# Minibinder mutations against UPF0235 protein BegalDRAFT_0095

The target is UPF0235 protein BegalDRAFT_0095, from Gammaproteobacteria.

Target sequence: MTFYRWDGADLILSVHVQPRASQTNIVGVHQDRLKIRTTATPVDGQANAELIKLLAKTFGVAKSHITLLQGDTSREKRFKIQSPRQLPPFIEKNE

Starting minibinder: SEEEYYTEEDRRLDREFIENLREYVRRLKRRGKLNAEVAAQVLRFASDQKPKYAEAAREILAEP

Modelled complex:
Amino acid sequence: MTFYRWDGADLILSVHVQPRASQTNIVGVHQDRLKIRTTATPVDGQANAELIKLLAKTFGVAKSHITLLQGDTSREKRFKIQSPRQLPPFIEKNE
Amino acid sequence: SEEEYYTEEDRRLDREFIENLREYVRRLKRRGKLNAEVAAQVLRFASDQKPKYAEAAREILAEP
């Protein structure tokens, strides 16, 4: 089981949030989720905004191309990333 | 204040990132998939996460 799947050109990403860190960045892959640490708490819209900012940079898209699908106030979140132009090295293109 | 935020847990998470990256690069090498373009992608990814991770990534890429 993997932490991501492709929906056409869009990437669906399952994330586990580690809150109250000194910074926001991807830590690694753990089981079926991408572990991301963040400075904020998961119940705060600030956390979602920080994650979207990181994902936009990492996947080479505008913030508006990233949609939070699930987990608005949960540590377990799911995002859609429209047509990413960059991939982390541990995500493979569908094809 | 910033030093107070940089705790033992933060150091642990830094180590976790580095070890995950090392394991991934070792897997790429074993599969014969590490080339100059992929190495540049690894380095860019590490730097994007935290600027100081770039040096660790270079060291990992240079491992036998």

Every structure and effect described here is predicted, and none comes from a binding measurement.

## Valine in place of Phe45, arginine in place of Lys50

The first mutant changes two binder residues. Phe45, on helix 2, rests against the target's Ile26, Thr58, Pro88, Pro89 and Phe90. Lys50, in a loop, hydrogen-bonds to target Gln23 and lies near the like-charged target Arg37.

Predicted affinity falls sharply from the starting design, and no reliable binding pose emerges. Valine is probably too small to replace the ring, though the two mutations are not separated here.

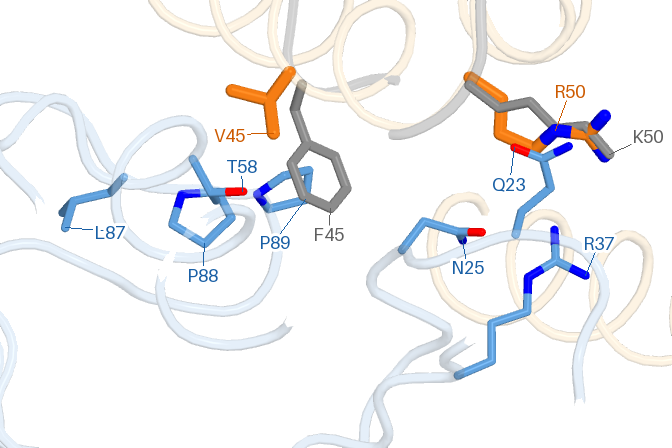
Valine in place of Phe45 and arginine in place of Lys50, with old side chains gray, new ones orange, and target residues including Gln23, Arg37, Thr58 and Pro89 blue. In every panel, a dashed line is a polar contact in that particular model; the text follows the consensus of the predictions, so the two can differ.

## Glutamate in place of Leu13, isoleucine in place of Glu16

On binder helix 1, Leu13 touches target Val27 and Arg37. Binder Glu16 meets target Val27, hydrogen-bonds to His30 and forms a salt bridge with Lys35.

Predicted affinity falls. Glu13 takes over the salt bridge, while Ile16 touches only target Val27. Some contacts appear further along the helix, but binder Asp10 loosens its hold on target Ser22, and binder Asp14 loses its salt bridge to target Arg37. Moving the charge may shift the helix unfavorably.

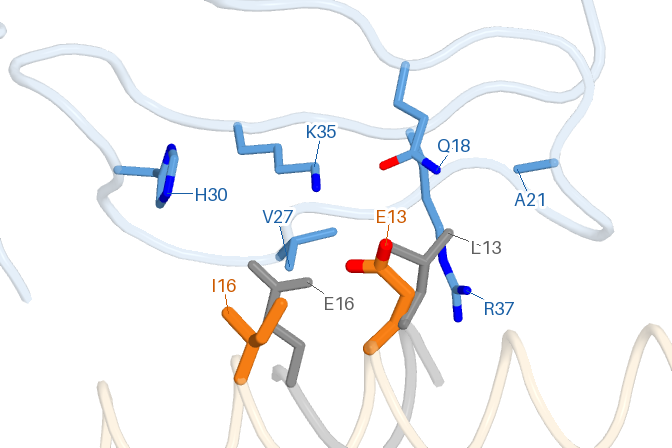
Glutamate in place of Leu13 and isoleucine in place of Glu16, beside target Val27, His30, Lys35 and Arg37.

## Phenylalanine in place of Leu34

Leu34 sits in a binder loop and makes no lasting contact with the target. With phenylalanine here, predicted affinity is essentially unchanged. Binder Gln41 gains a hydrogen bond to the backbone of target Leu87, but the new ring itself seems too distant to matter. The mutation is not kept.

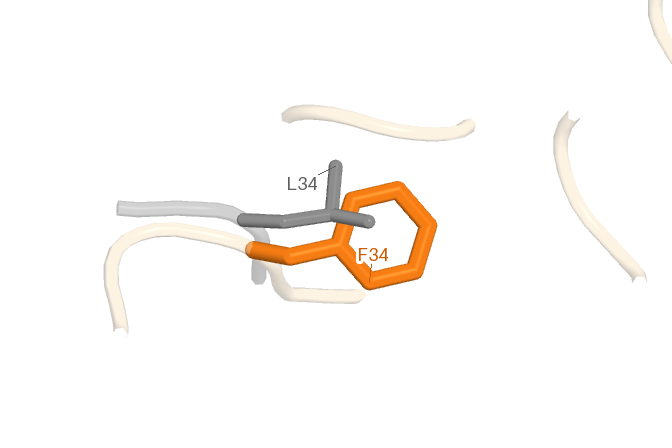
Phenylalanine in place of Leu34, with no target residue near enough to show.

## Alanine in place of Glu16, phenylalanine in place of Tyr24

Binder Glu16 has polar contacts with target His30 and Lys35. Tyr24, further along the same helix, lies against target Pro89 and Phe90 and hydrogen-bonds to the Pro89 backbone.

Predicted affinity holds about level, and neither mutation is carried forward. Ala16 only grazes target Val27, while Phe24 keeps the ring contacts without the hydrogen bond. These polar interactions appear to add little, perhaps because water competes for them.

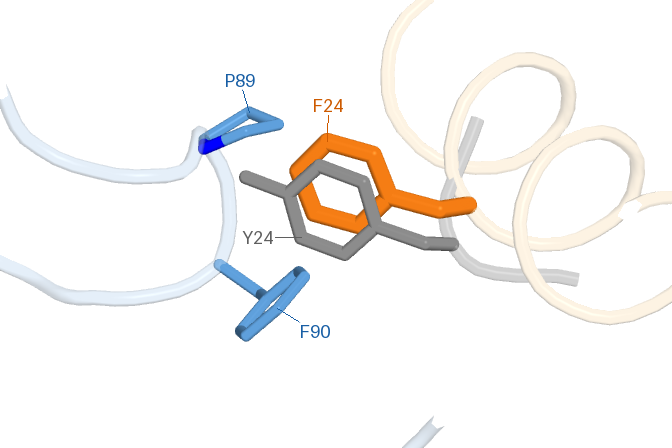
Phenylalanine in place of Tyr24, beside target Pro89 and Phe90.

## Glutamine in place of Leu13, leucine in place of Phe45

Binder Leu13 leans on target Val27 and Arg37, and binder Phe45 occupies the patch between target Ile26, Thr58 and the Pro88 to Phe90 loop.

This pair brings a large fall in predicted affinity, and the binder cannot be placed with confidence. Both mutations remove nonpolar surface from the interface, so either could contribute.

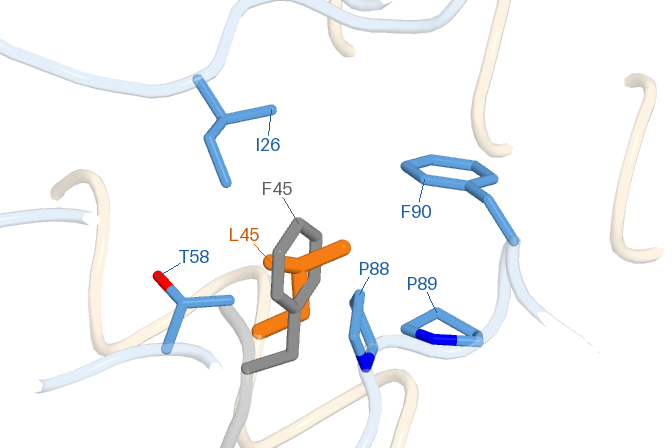
Leucine in place of Phe45, among target Ile26, Thr58, Pro88, Pro89 and Phe90.

## Asparagine in place of Tyr5, tryptophan in place of Phe17

Tyr5, in the binder's opening loop, just brushes target Ser22. Phe17, on binder helix 1, sits against target Val27.

Predicted affinity falls for this mutant. Asn5 is as marginal a contact as the tyrosine, while Trp17 stays on Val27 and adds a hydrogen bond to the backbone of target Ile26. Fitting the larger ring may cost more than that bond returns.

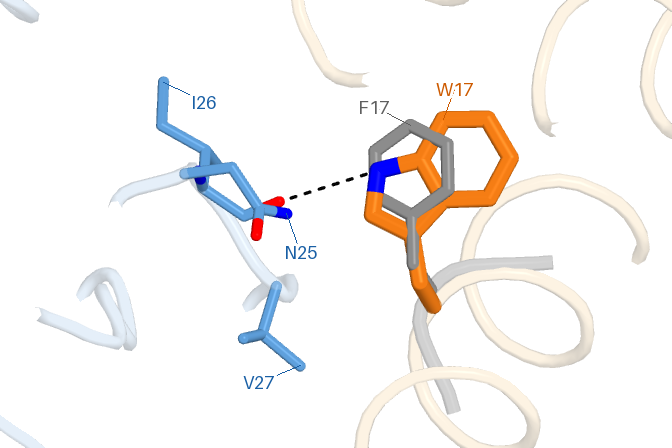
Tryptophan in place of Phe17, beside target Asn25, Ile26 and Val27.

## Valine in place of Phe45, arginine in place of Gln49

These residues lie one turn apart on binder helix 2. Phe45 covers the nonpolar patch around target Pro89, and Gln49 hydrogen-bonds to target Thr58 and the Ile26 backbone.

Predicted affinity falls steeply, with no dependable pose to inspect. The mutant plausibly leaves a gap at position 45 while crowding a long, charged side chain in next to it.

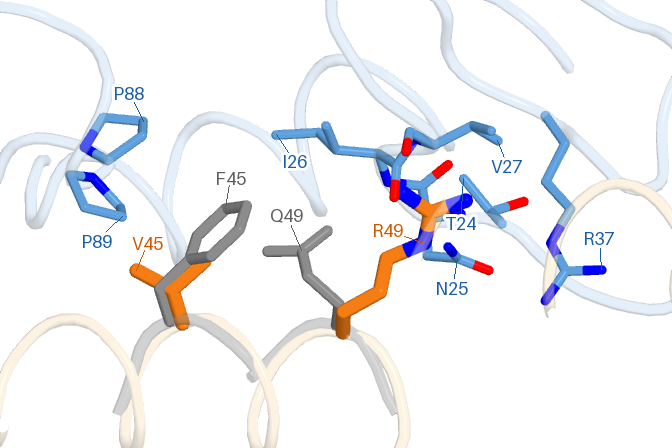
Arginine in place of Gln49 and valine in place of Phe45, overlaid on the earlier design's pose near target Asn25, Ile26, Pro88 and Pro89.

## Aspartate in place of Asn20

Asn20, on binder helix 1, touches target Gly28 and hydrogen-bonds to the backbone of target Val27.

Predicted affinity falls a long way, and the binding pose becomes uncertain. Aspartate has nearly the same shape as asparagine but is charged and cannot donate a hydrogen bond. The likely penalty is an unpaired charge pressed against the target's strand.

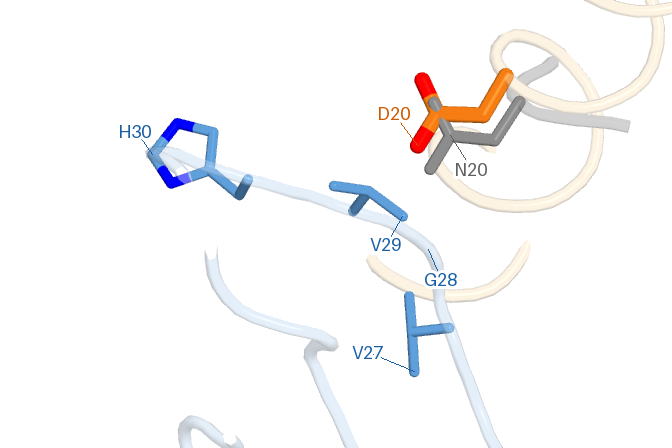
Aspartate in place of Asn20, alongside target Val27, Gly28, Val29 and His30.

## Tryptophan in place of Phe17

Binder Phe17, which contacts target Val27, now becomes tryptophan with binder Tyr5 left intact.

The fall in predicted affinity is large, and no convincing complex forms in the prediction. This supports the idea that tryptophan is too bulky here. The contacts do not explain why the loss is milder when Asn5 accompanies it.

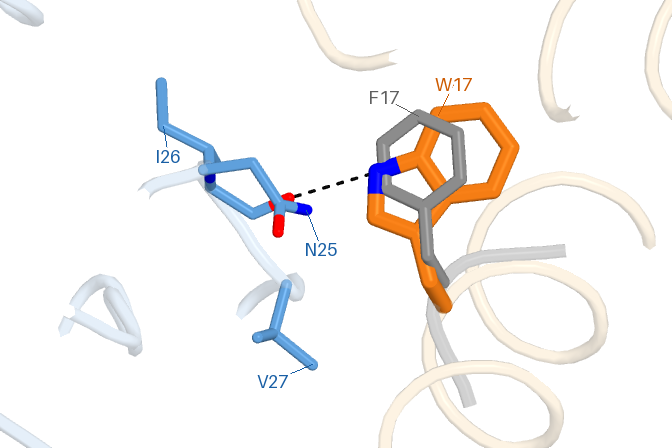
Tryptophan in place of Phe17, with target Asn25, Ile26 and Val27.

## Leucine in place of Phe45

This mutant changes only binder Phe45, whose ring spans target Ile26, Thr58, Pro88, Pro89 and Phe90.

Predicted affinity falls heavily, leaving no trustworthy pose. Leucine alone is therefore enough to cause a loss like the one seen alongside Gln13. Hydrophobicity seems insufficient, and the site probably needs a broad aromatic face, which stacks well against prolines.

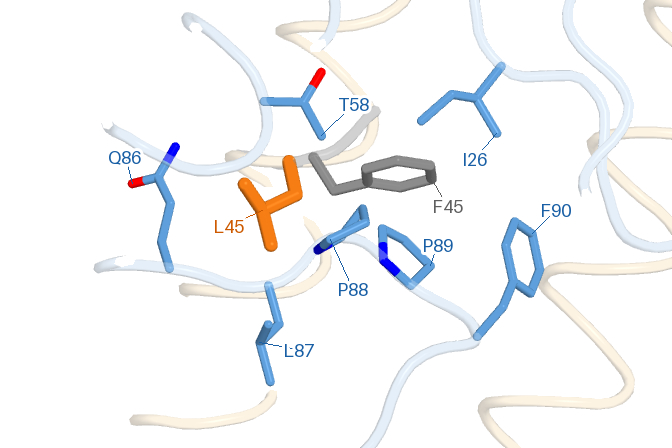
Leucine in place of Phe45, near target Ile26, Thr58 and the loop from Gln86 to Phe90.

## Leucine in place of Gln49

Binder Gln49 lies against target Ile26, hydrogen-bonding to its backbone and to target Thr58.

With leucine, predicted affinity falls sharply and the binder has no well-defined placement. Leucine can make neither hydrogen bond, so it would probably cover polar target groups without giving them a partner.

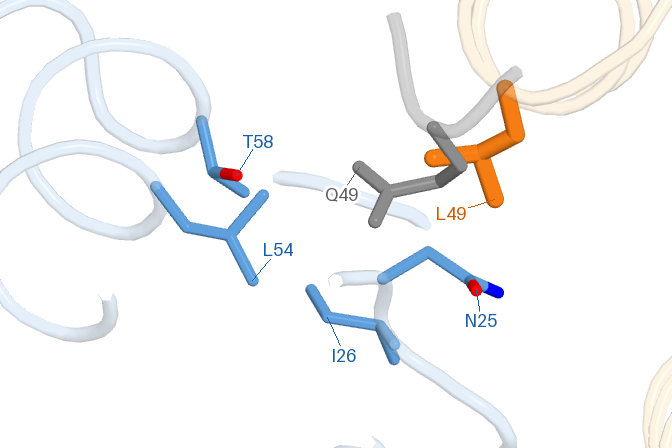
Leucine in place of Gln49, among target Asn25, Ile26, Leu54 and Thr58.

## Lysine in place of Arg31

Arg31, late in binder helix 1, makes only glancing contact with target Glu92. Predicted affinity stays about the same with lysine, which keeps the charge and has no persistent target contact. The position appears peripheral, and the starting sequence remains the best design so far.

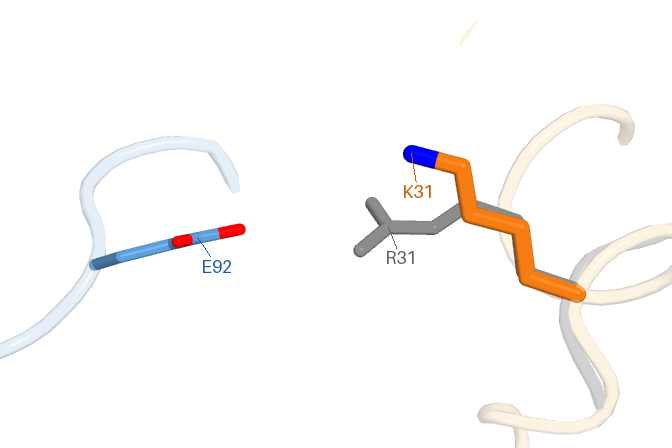
Lysine in place of Arg31, near target Glu92.

## Phenylalanine in place of Asn20

Binder Asn20 sits over target Gly28, with its amide hydrogen-bonded to the backbone of target Val27.

Predicted affinity rises, making this the best design so far, and later mutants carry Phe20. The ring gives up the hydrogen bond but covers target Gly28, Val29 and Phe90. Binder Gln41 also gains contact with target Pro89 and a hydrogen bond to the Leu87 backbone. Glycine's lack of a side chain probably leaves room for a flat ring to extend the nonpolar interface, a setting that would also disfavor aspartate.

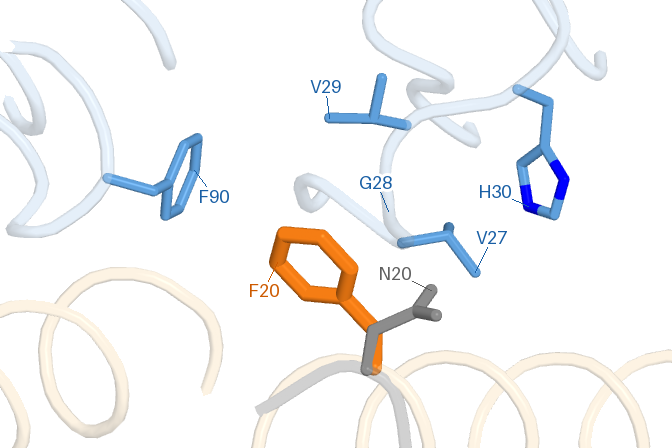
Phenylalanine in place of Asn20, beside target Val27, Gly28, Val29, His30 and Phe90.

## Tyrosine in place of Gln49

In the Phe20 design, binder Gln49 touches target Asn25 and Ile26 and still hydrogen-bonds to the Ile26 backbone and Thr58.

Predicted affinity falls far below that of the best design so far. Tyr49 keeps the backbone bond and reaches target Leu54 but loses the bond to Thr58. Binder Glu16 loses its bond to target His30, and binder Gln41 its new contacts. The ring may wedge the surfaces apart where glutamine fits neatly.

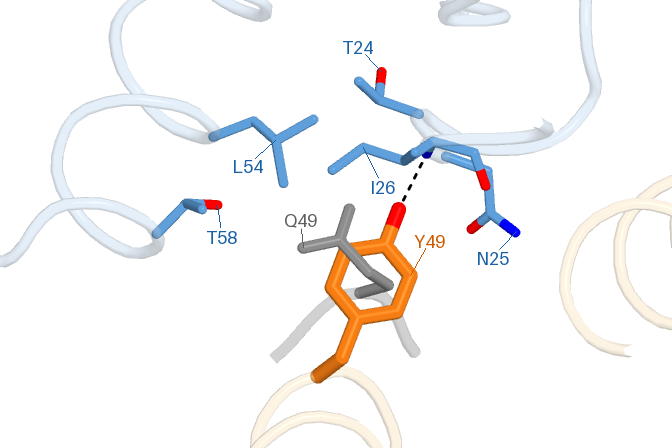
Tyrosine in place of Gln49, among target Asn25, Ile26, Leu54 and Thr58.

## Lysine in place of Glu16, glutamate in place of Phe17

Both of these binder residues touch target Val27, and Glu16 also pairs with target His30 and Lys35.

Predicted affinity falls greatly, and no credible pose remains. Lys16 would face the like charge of Lys35, while Glu17 would put a charge on nonpolar Val27. Either could be responsible.

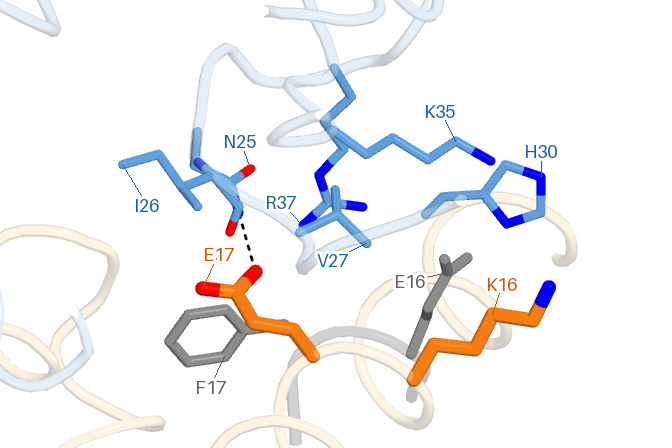
Lysine in place of Glu16 and glutamate in place of Phe17, near target Val27, His30, Lys35 and Arg37.

## Glutamate in place of Asp10, arginine in place of Val42

Asp10, early in binder helix 1, hydrogen-bonds to the side chain and backbone of target Ser22 and, through its own backbone, to target Arg37. Val42, on binder helix 2, touches target Pro89.

A steep fall in predicted affinity follows, with the pose unresolved. Glutamate may overreach Ser22, or arginine may crowd Pro89, but neither mutation is tested alone.

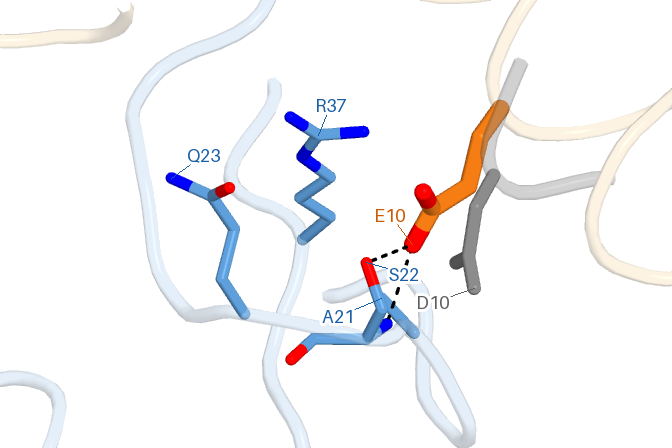
Glutamate in place of Asp10, beside target Ala21, Ser22, Gln23 and Arg37.

## Arginine in place of Phe45

Binder Phe45 bridges target Ile26, Thr58 and the Pro88 to Phe90 loop. With arginine, predicted affinity falls drastically and the binder finds no reliable position. A flexible, charged side chain is probably a poor match for this largely nonpolar patch, which fits the preference for a ring suggested by valine and leucine.

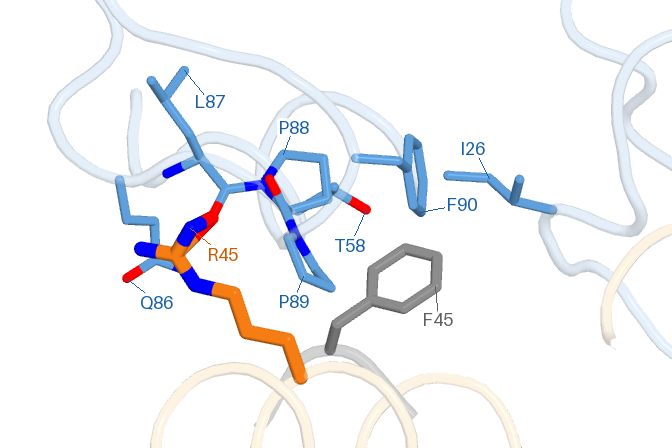
Arginine in place of Phe45, near target Ile26, Thr58, Pro88, Pro89 and Phe90.

## Glutamine in place of Phe17

Binder Phe17 meets the target at Val27. When it becomes glutamine, predicted affinity falls by a wide margin.

Gln17 still touches Val27 and adds hydrogen bonds to target Arg37 and the Ile26 backbone. However, binder Asp10 loses its backbone bond to Arg37, and binder Gln41 lets go of target Leu87 and Pro89. As with tryptophan, new hydrogen bonds apparently cannot replace the fit of the phenyl ring.

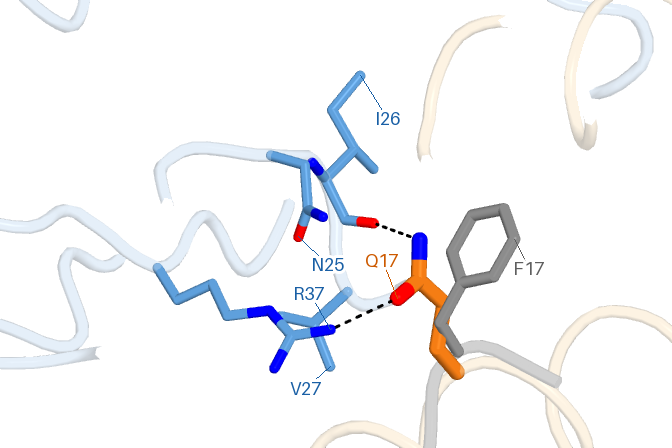
Glutamine in place of Phe17, beside target Asn25, Ile26, Val27 and Arg37.

## Histidine in place of Val38, glutamate in place of Lys50

Val38, on binder helix 2, has no sustained target contact. Binder Lys50 hydrogen-bonds to target Gln23 but sits close to the positive charge of target Arg37.

Predicted affinity rises, and both mutations are kept. His38 makes no consistent target contact either, Glu50 touches Gln23 without the hydrogen bond, and the backbone of binder Tyr5 gains a bond to target Ser22. Relief of repulsion with Arg37 is a plausible reason, although Glu50 forms no salt bridge and its effect is not isolated from that of His38.

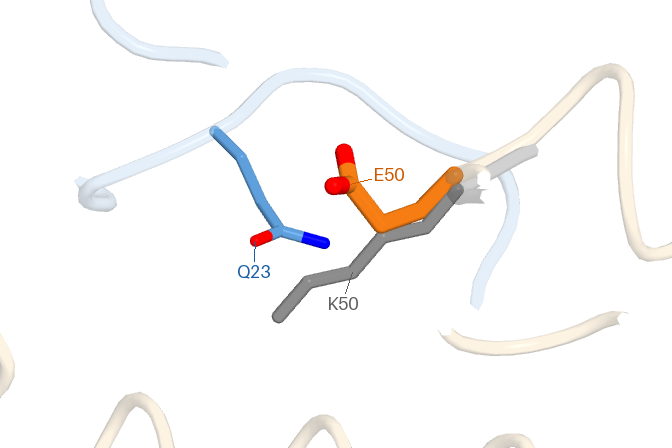
Glutamate in place of Lys50, beside target Gln23.

## The final design and what the target favors

The best design overall has phenylalanine in place of Asn20, histidine in place of Val38 and glutamate in place of Lys50. Its predicted affinity is far above that of the start, and its interface is modelled with confidence.

Final minibinder: SEEEYYTEEDRRLDREFIEFLREYVRRLKRRGKLNAEHAAQVLRFASDQEPKYAEAAREILAEP

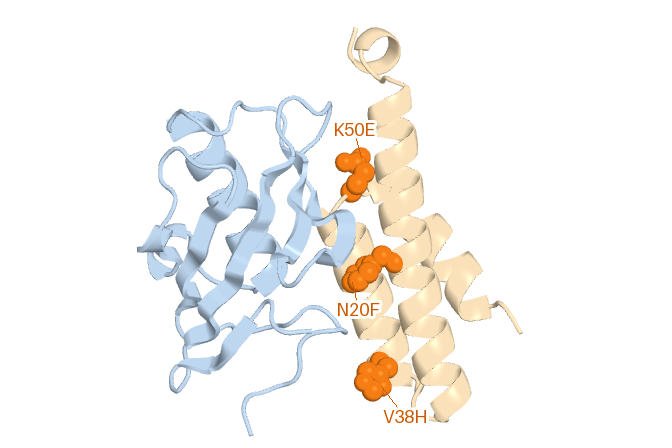
The whole final complex, with the target pale blue, the binder pale orange and side chains that differ from the start as orange spheres.

The predictions favor an aromatic core over the target's Ile26 to Val29 strand and Pro88 to Phe90 loop. Binder Phe45 spans the two, Phe17 covers target Val27, and Phe20 lies over target Gly28. Binder position 24 adds another ring, apparently either tyrosine or phenylalanine. Beside this core, position 49 favors glutamine, which hydrogen-bonds to both target Thr58 and the Ile26 backbone.

At the rim, the favored design sets binder Asp10 and Asp14 against target Arg37 and has no positive charge at position 50. It also retains Leu13 and Val42 as nonpolar contacts. Support for these choices is weaker, since none is tested singly. Binder positions 31 and 34 tolerate the replacements tried, and the polar contacts of binder Glu16 appear dispensable.

The predictions argue against smaller or charged side chains at binder position 45, bulkier or polar ones at 17, aspartate at 20, and leucine or tyrosine at 49. Above all, they disfavor trading a well-fitted ring for extra hydrogen bonds.